User: The target is a bacterial NIF system FeS cluster assembly NifU C-terminal domain-containing protein.

Target sequence: MDKIKAIIDETIRPALKRDGGDLQVVSYKDNVLSIKYQGACGGCPHAAMGTLRFIEQTLKEKVNPDIVVKIA

Starting nanobody, numbered sequentially: QVKLQESGGGLVQPGESLTLSCAVSVRDFHLYTLGWYRQAPGKQREMVASINSGGTTNYLDSVKGRFTVSRDNTKNTVKLQMNSLKPEDTAIYYCNAYTFRRFIFNEYWGQGTQVTVSS

This is the structural model for those sequences.
């Protein structure tokens, strides 16, 4: 949990904020991270999907390959 | 047209070394995160190593200290130096490149190169 929060705050959120987006963590349980989009990254289906893939890829690389990210 | 072309695979004995190379024909190569993945028969594909645009690396725990990923932004190549190879490293190794900009995730895969470490 602490490592996931650190990666979200240090890597993921800055990348989203660069283009006008952000996220809110809803929950993390059983390797499933539930989030809500804020701002531009939730504005259209392609942006939402691309952002989801980026978040999941980043967490799999830096934390745990079994993590799945879902929109709450 | 984007192409990722792996080379350097082969058959080796335990304890030997191989260098994999991947030529990546993308625009703005320096912006991409590059990676090596592997898949053994009957197993799921797993990340072995990655290197981002800033040079930060990540490794699968079982290869740490034995494998080194590097990139050459002049030649648009990513390499994997594999030392102290073990039979458990036997797999098809795939080159991967992705970027995330303006909420667009672009990802490309190579065709794979076989690495076989005799038991």

Expert: Every structure and effect on binding here is predicted, not measured.

User: Is binding preserved with tryptophan in place of the nanobody's Arg101 and asparagine in place of its Arg102?

Expert: No, predicted binding falls sharply. In the starting CDR3 loop, Arg101 grazes the target's Arg18 and Asp19, and Arg102 hydrogen-bonds to Asp19 through the backbone. The variant has no reliable pose, and neither substitution can be singled out.

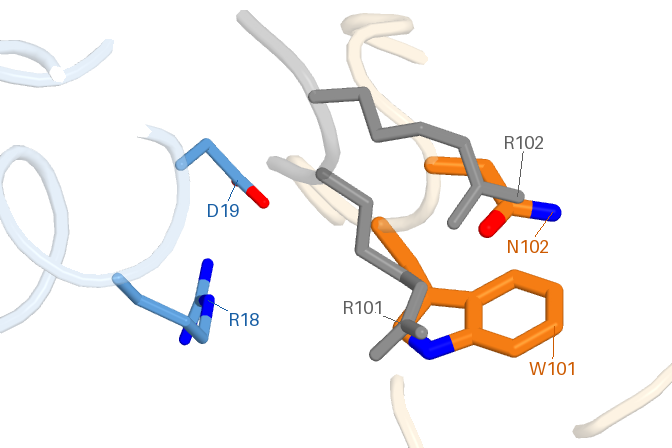
Trp101 and Asn102 overlaid on the earlier pose near Arg18 and Asp19, with old side chains gray, new ones orange and target residues blue. Dashes in these pictures mark polar contacts in a single prediction; some don't hold up in repeat predictions, and the text doesn't count them.

User: Assess whether leucine in place of Phe103 damages binding.

Expert: It does; modelled binding suffers badly. This CDR3 ring rests against the target's Leu16, Asp19, Gly21, Ala40, Cys41 and Ala47. Leucine loses Leu16 and Gly21, which suggests it is too small to fill this hydrophobic site.

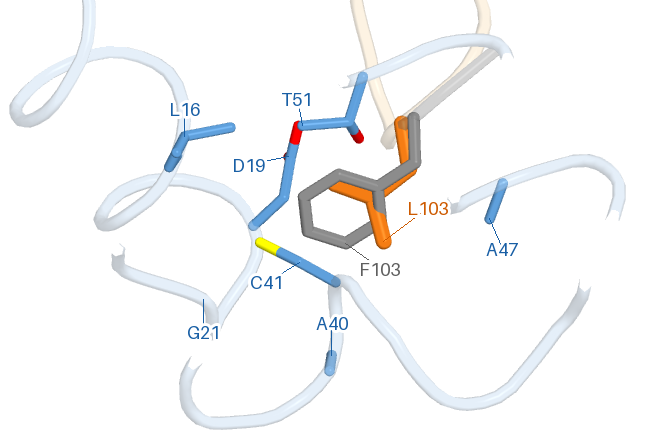
Leucine replacing Phe103 among the target's Leu16, Asp19, Gly21, Ala40, Cys41 and Ala47.

User: Before I order histidine in place of both Ser50 and Phe100, does that hurt binding?

Expert: Yes, severely, in the prediction. Ser50 in CDR2 only brushes the target's Glu61, whereas Phe100 in CDR3 covers its Leu16, Gly50, Thr51 and Phe54. A polar ring may suit that patch poorly, but both positions change and no dependable pose emerges.

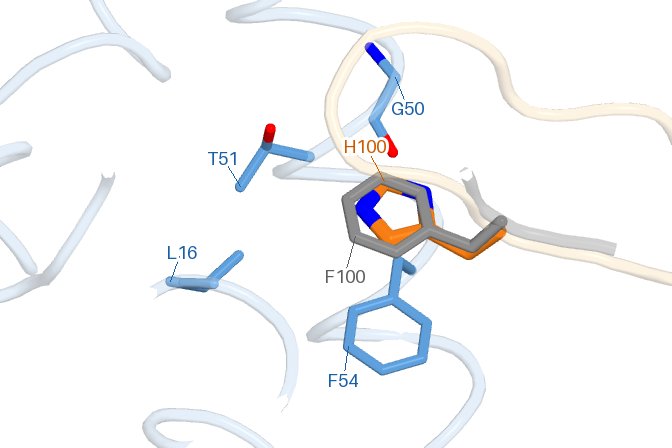
His100 overlaid on the earlier pose by the target's Leu16, Gly50, Thr51 and Phe54.

User: Does lysine in place of Arg102 do anything to binding?

Expert: Not really, it's predicted to be neutral. Lysine keeps the positive charge and the backbone hydrogen bond to the target's Asp19, so arginine itself seems dispensable. The starting design remains the current lead.

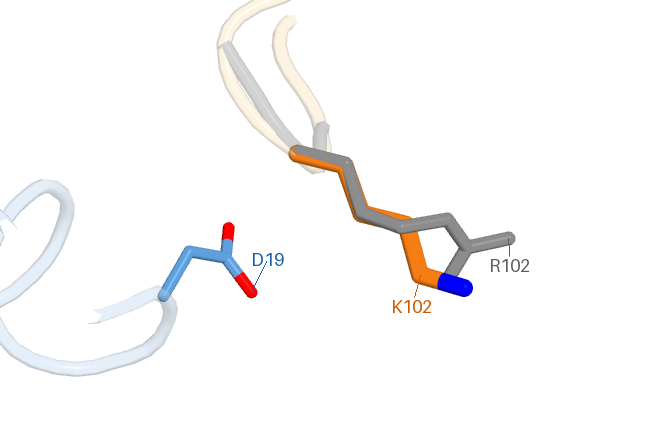
Lysine replacing Arg102 beside the target's Asp19.

User: Is binding preserved with aspartate in place of Ser53 and serine in place of Thr56?

Expert: Preserved and improved, the model says. In CDR2, position 53 has no lasting target contact either way, and position 56 skims the target's Lys62 before and after. These contacts don't explain the gain or show which substitution supplies it. Both carry forward into the current lead.

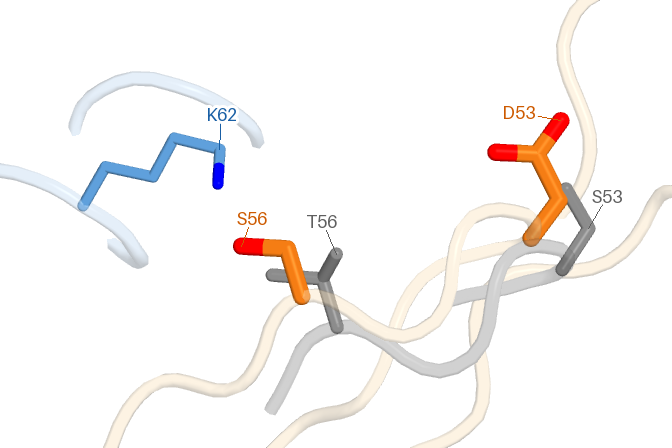
Asp53 and Ser56 with the target's Lys62.

User: Assess whether leucine in place of Phe103 damages binding in this new lead.

Expert: It does; predicted binding drops. Leucine again misses the target's Leu16 and Gly21, and the nanobody's Arg101 loses the packing against the target's Arg18 that it has in the current lead. A poorer fit may unsettle nearby loop residues.

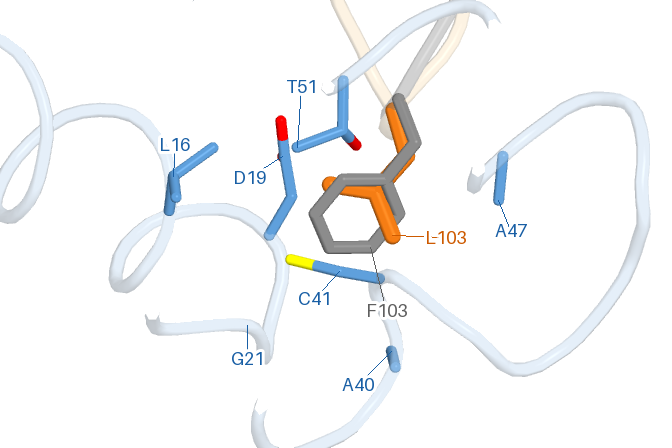
Leucine replacing Phe103 near the target's Leu16, Gly21 and Cys41.

User: Would serine in place of Arg102 with leucine in place of Phe105 hurt binding?

Expert: Yes, computed binding suffers greatly. In the lead, Arg102 bonds to the target's Asp19, while Phe105 in CDR3 lies along its helix at Gly50, Arg53, Phe54 and Gln57. Glycine leaves room for a flat ring, which leucine may replace poorly, but without a trustworthy pose either substitution could be responsible.

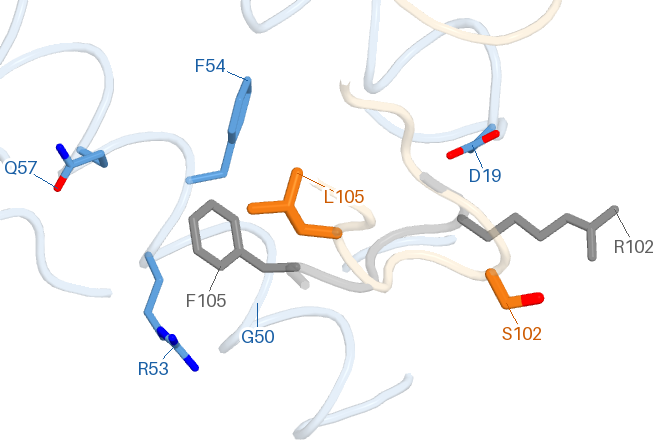
Ser102 and Leu105 with the target's Asp19, Gly50, Arg53, Phe54 and Gln57.

User: Do lysine in place of Tyr98 and glutamine in place of Phe105 affect binding at all?

Expert: Yes, they're expected to weaken it drastically. Tyr98 in CDR3 leans on the target's Gln57 and Glu61 and hydrogen-bonds to the latter. Lysine could in principle pair with Glu61, but no convincing pose forms, perhaps because two rings leave the helix together.

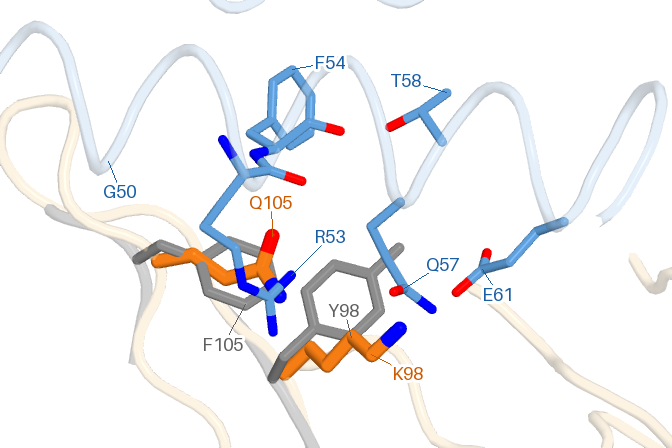
Lys98 and Gln105 overlaid on the earlier pose near the target's Phe54, Gln57 and Glu61.

User: Is binding preserved with alanine in place of Tyr98 and leucine in place of Phe105?

Expert: No, it's heavily reduced in the model, again with no settled pose. Alanine cannot reproduce tyrosine's hydrogen bond to the target's Glu61, and leucine offers the helix less surface. Hydrophobicity alone appears insufficient for this pair.

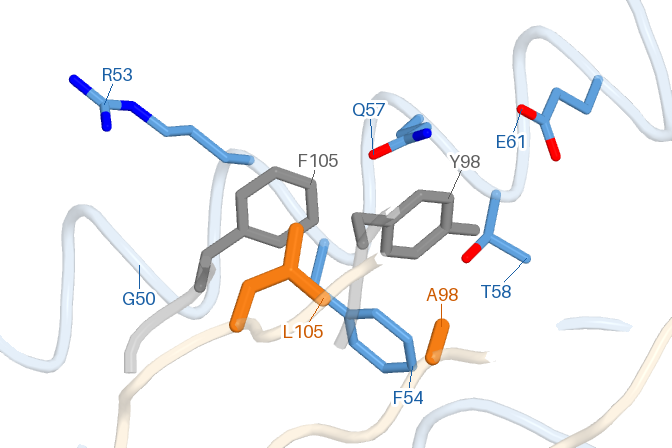
Ala98 and Leu105 by the target's Phe54, Gln57 and Glu61.

User: Assess whether histidine in place of Phe100, by itself, damages binding.

Expert: It does; predicted binding collapses, leaving no reliable pose. This isolates position 100: the patch around the target's Leu16 and Phe54 seems to need a nonpolar ring, and histidine is smaller and costlier to bury.

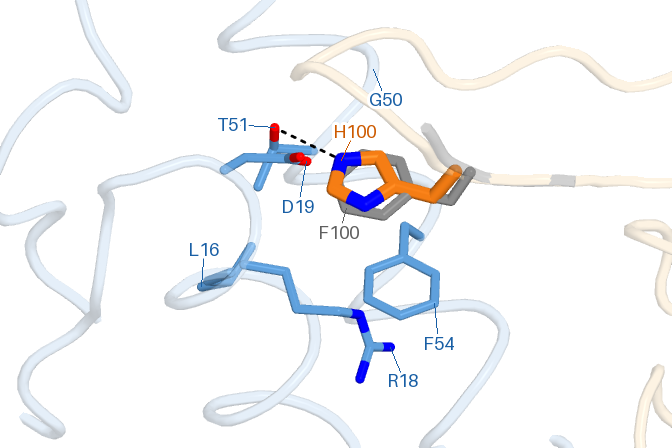
Histidine replacing Phe100 near the target's Leu16, Gly50, Thr51 and Phe54.

User: Before I order threonine in place of Ser50 with leucine in place of Phe103, do they hurt binding?

Expert: Yes, modelled binding suffers. Threonine makes fuller contact with the target's Glu61, but leucine still misses its Leu16 and Gly21, and the nanobody's Arg101 again comes off the target's Arg18. The result resembles leucine alone, so threonine offers no evident rescue.

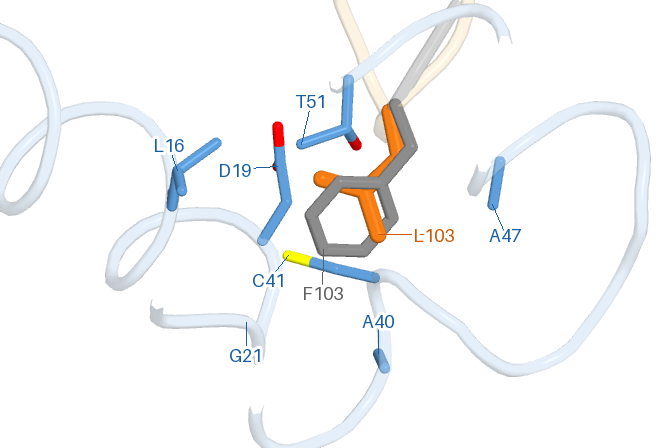
Leucine replacing Phe103 beside the target's Leu16, Gly21 and Ala47.

User: Do glutamate in place of Arg101 and glycine in place of Glu107 do anything to binding?

Expert: Yes, they weaken predicted binding enormously. Arg101 packs against the target's Arg18 despite their like charges, so glutamate might seem a natural partner. However, glycine removes the salt bridge from Glu107 in CDR3 to the target's Arg53. With no credible pose, the two effects can't be separated.

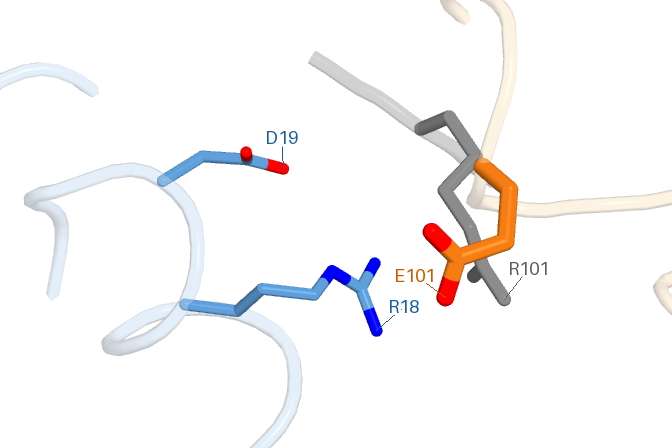
Glu101 overlaid on the earlier pose near the target's Arg18 and Asp19.

User: Is binding preserved with asparagine in place of Ser50 and aspartate in place of Phe103?

Expert: No, computed binding is far weaker, and the pose is uncertain. Aspartate would put a negative charge in the ring's hydrophobic site, beside the target's Asp19. That is a plausible cause, though asparagine near the target's Glu61 may contribute.

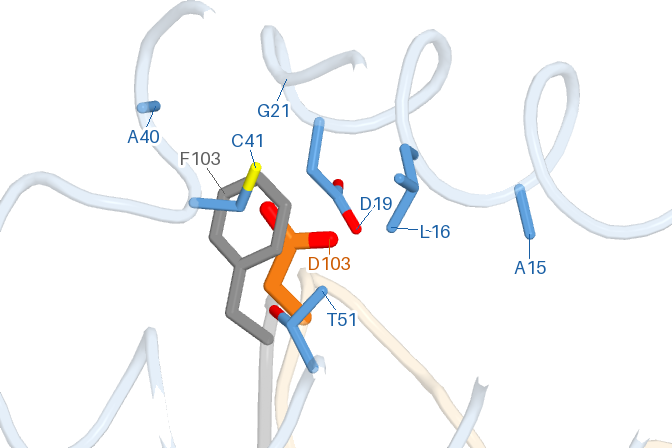
Asp103 overlaid on the earlier pose near the target's Leu16, Asp19 and Cys41.

User: Assess whether phenylalanine in place of Asn58 damages binding.

Expert: It does; expected binding declines. Both residues at this CDR2 position press against the target's Glu61 and Lys62. With phenylalanine, the nanobody's Ser50 gains a hydrogen bond to Glu61, but its Tyr98 stops packing there. A bulky ring may crowd this charged edge.

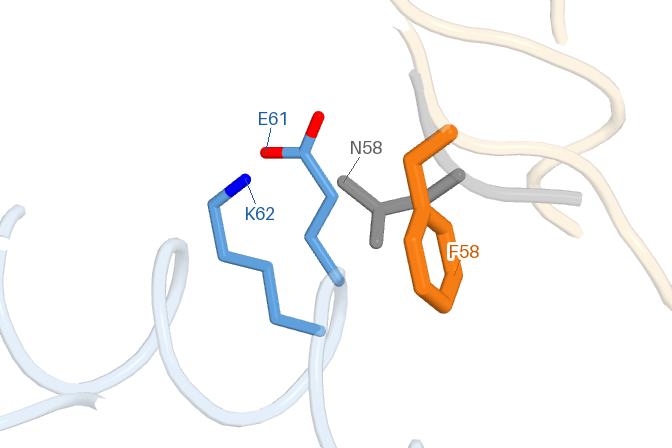
Phenylalanine replacing Asn58 beside the target's Glu61 and Lys62.

User: Would tryptophan in place of Phe103 with phenylalanine in place of Glu107 hurt binding?

Expert: Yes, predicted binding suffers badly. Tryptophan touches the same target residues as Phe103, while Phe107 trades the salt bridge with the target's Arg53 for packing on its Gln57. The lost charge pair is a likely cost, but tryptophan could also be too large.

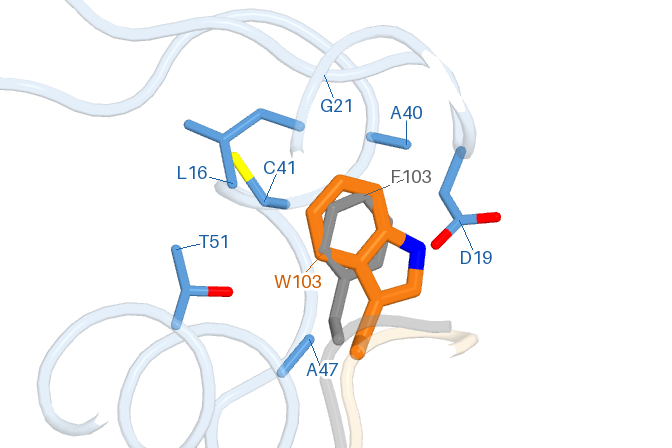
Tryptophan replacing Phe103 among the target's Leu16, Asp19, Gly21, Ala40, Cys41 and Ala47.

User: Does tyrosine in place of Phe105 do anything to binding?

Expert: Yes, the model has it weakening. Tyrosine still meets the target's Gly50, Arg53, Phe54 and Gln57, so the contacts don't explain the loss. Possibly the hydroxyl is partly buried without a partner.

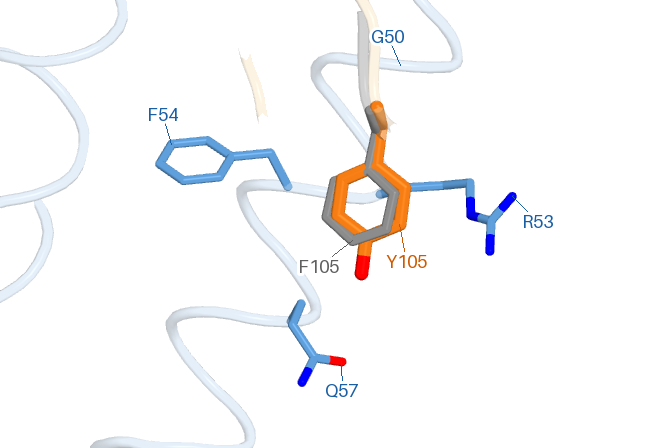
Tyrosine replacing Phe105 against the target's Gly50, Arg53, Phe54 and Gln57.

User: Is binding preserved with phenylalanine in place of Tyr98 and methionine in place of Arg102?

Expert: No, predicted binding is much reduced. Phe98 contacts the target's Phe54 and Gln57 but loses Glu61, which hydrogen-bonds to the nanobody's Ser50 instead. Methionine keeps the backbone bond to the target's Asp19 and adds packing, but has no charge. The missing hydroxyl, the missing charge or both could matter.

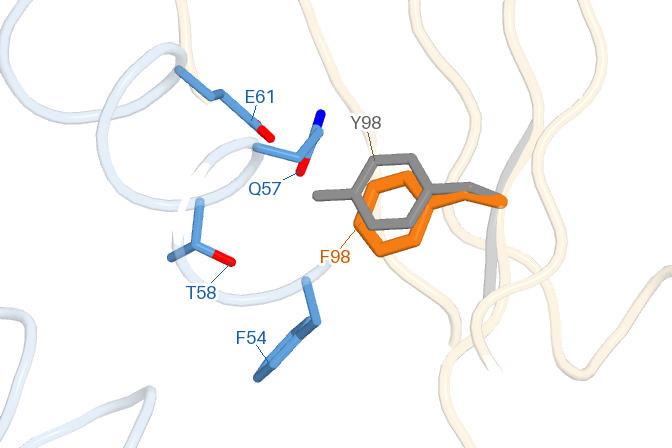
Phenylalanine replacing Tyr98 near the target's Phe54, Gln57 and Glu61.

User: Assess whether serine in place of Asn58 damages binding.

Expert: It doesn't; modelled binding improves, making this the current lead. Serine only lightly touches the target's Glu61 and Lys62, and the nanobody's Ser56 now hydrogen-bonds to Lys62. Given the loss with phenylalanine, a small side chain probably lets this edge settle more comfortably.

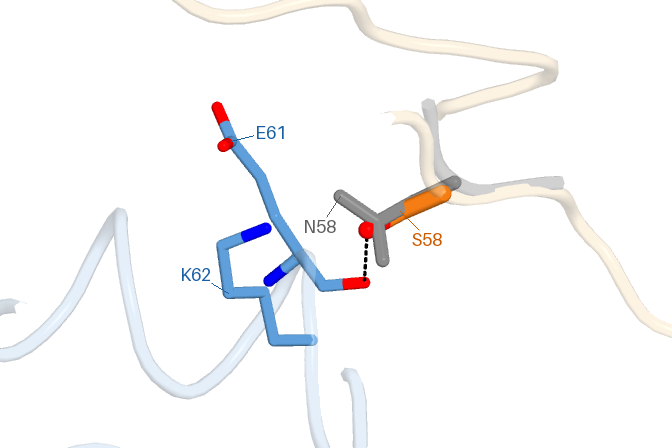
Serine replacing Asn58 beside the target's Glu61 and Lys62.

User: Which design is best overall, and what does this target want?

Expert: The best carries Asp53, Ser56 and Ser58 and is predicted to bind better than the start, with moderate confidence in its interface.

Its sequence is: QVKLQESGGGLVQPGESLTLSCAVSVRDFHLYTLGWYRQAPGKQREMVASINDGGSTSYLDSVKGRFTVSRDNTKNTVKLQMNSLKPEDTAIYYCNAYTFRRFIFNEYWGQGTQVTVSS

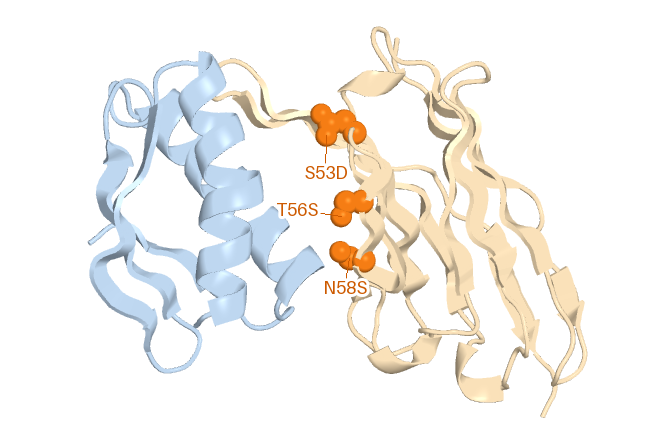
The final complex, with the target pale blue, the nanobody pale orange and the changed side chains as orange spheres.

The predictions favor keeping the nanobody's phenylalanines at 100, 103 and 105, which cover the target's surface around Leu16, Cys41 and Phe54. Histidine at 100, leucine at 103 and tyrosine at 105 each lower predicted binding alone.

They also favor Tyr98 bonding to the target's Glu61, Glu107 pairing with its Arg53, Arg101 against its Arg18, and arginine or lysine at 102 by its Asp19, though the losses at these positions all come from paired substitutions. Framework residues Tyr37 and Met47, never varied, support the interface at the target's Gln57 and Glu61.

In CDR2, the predictions favor aspartate at 53 together with serine at 56, and a small polar residue at 58. They disfavor bulk beside the target's Glu61 and Lys62, and smaller or more polar replacements for the CDR3 phenylalanines.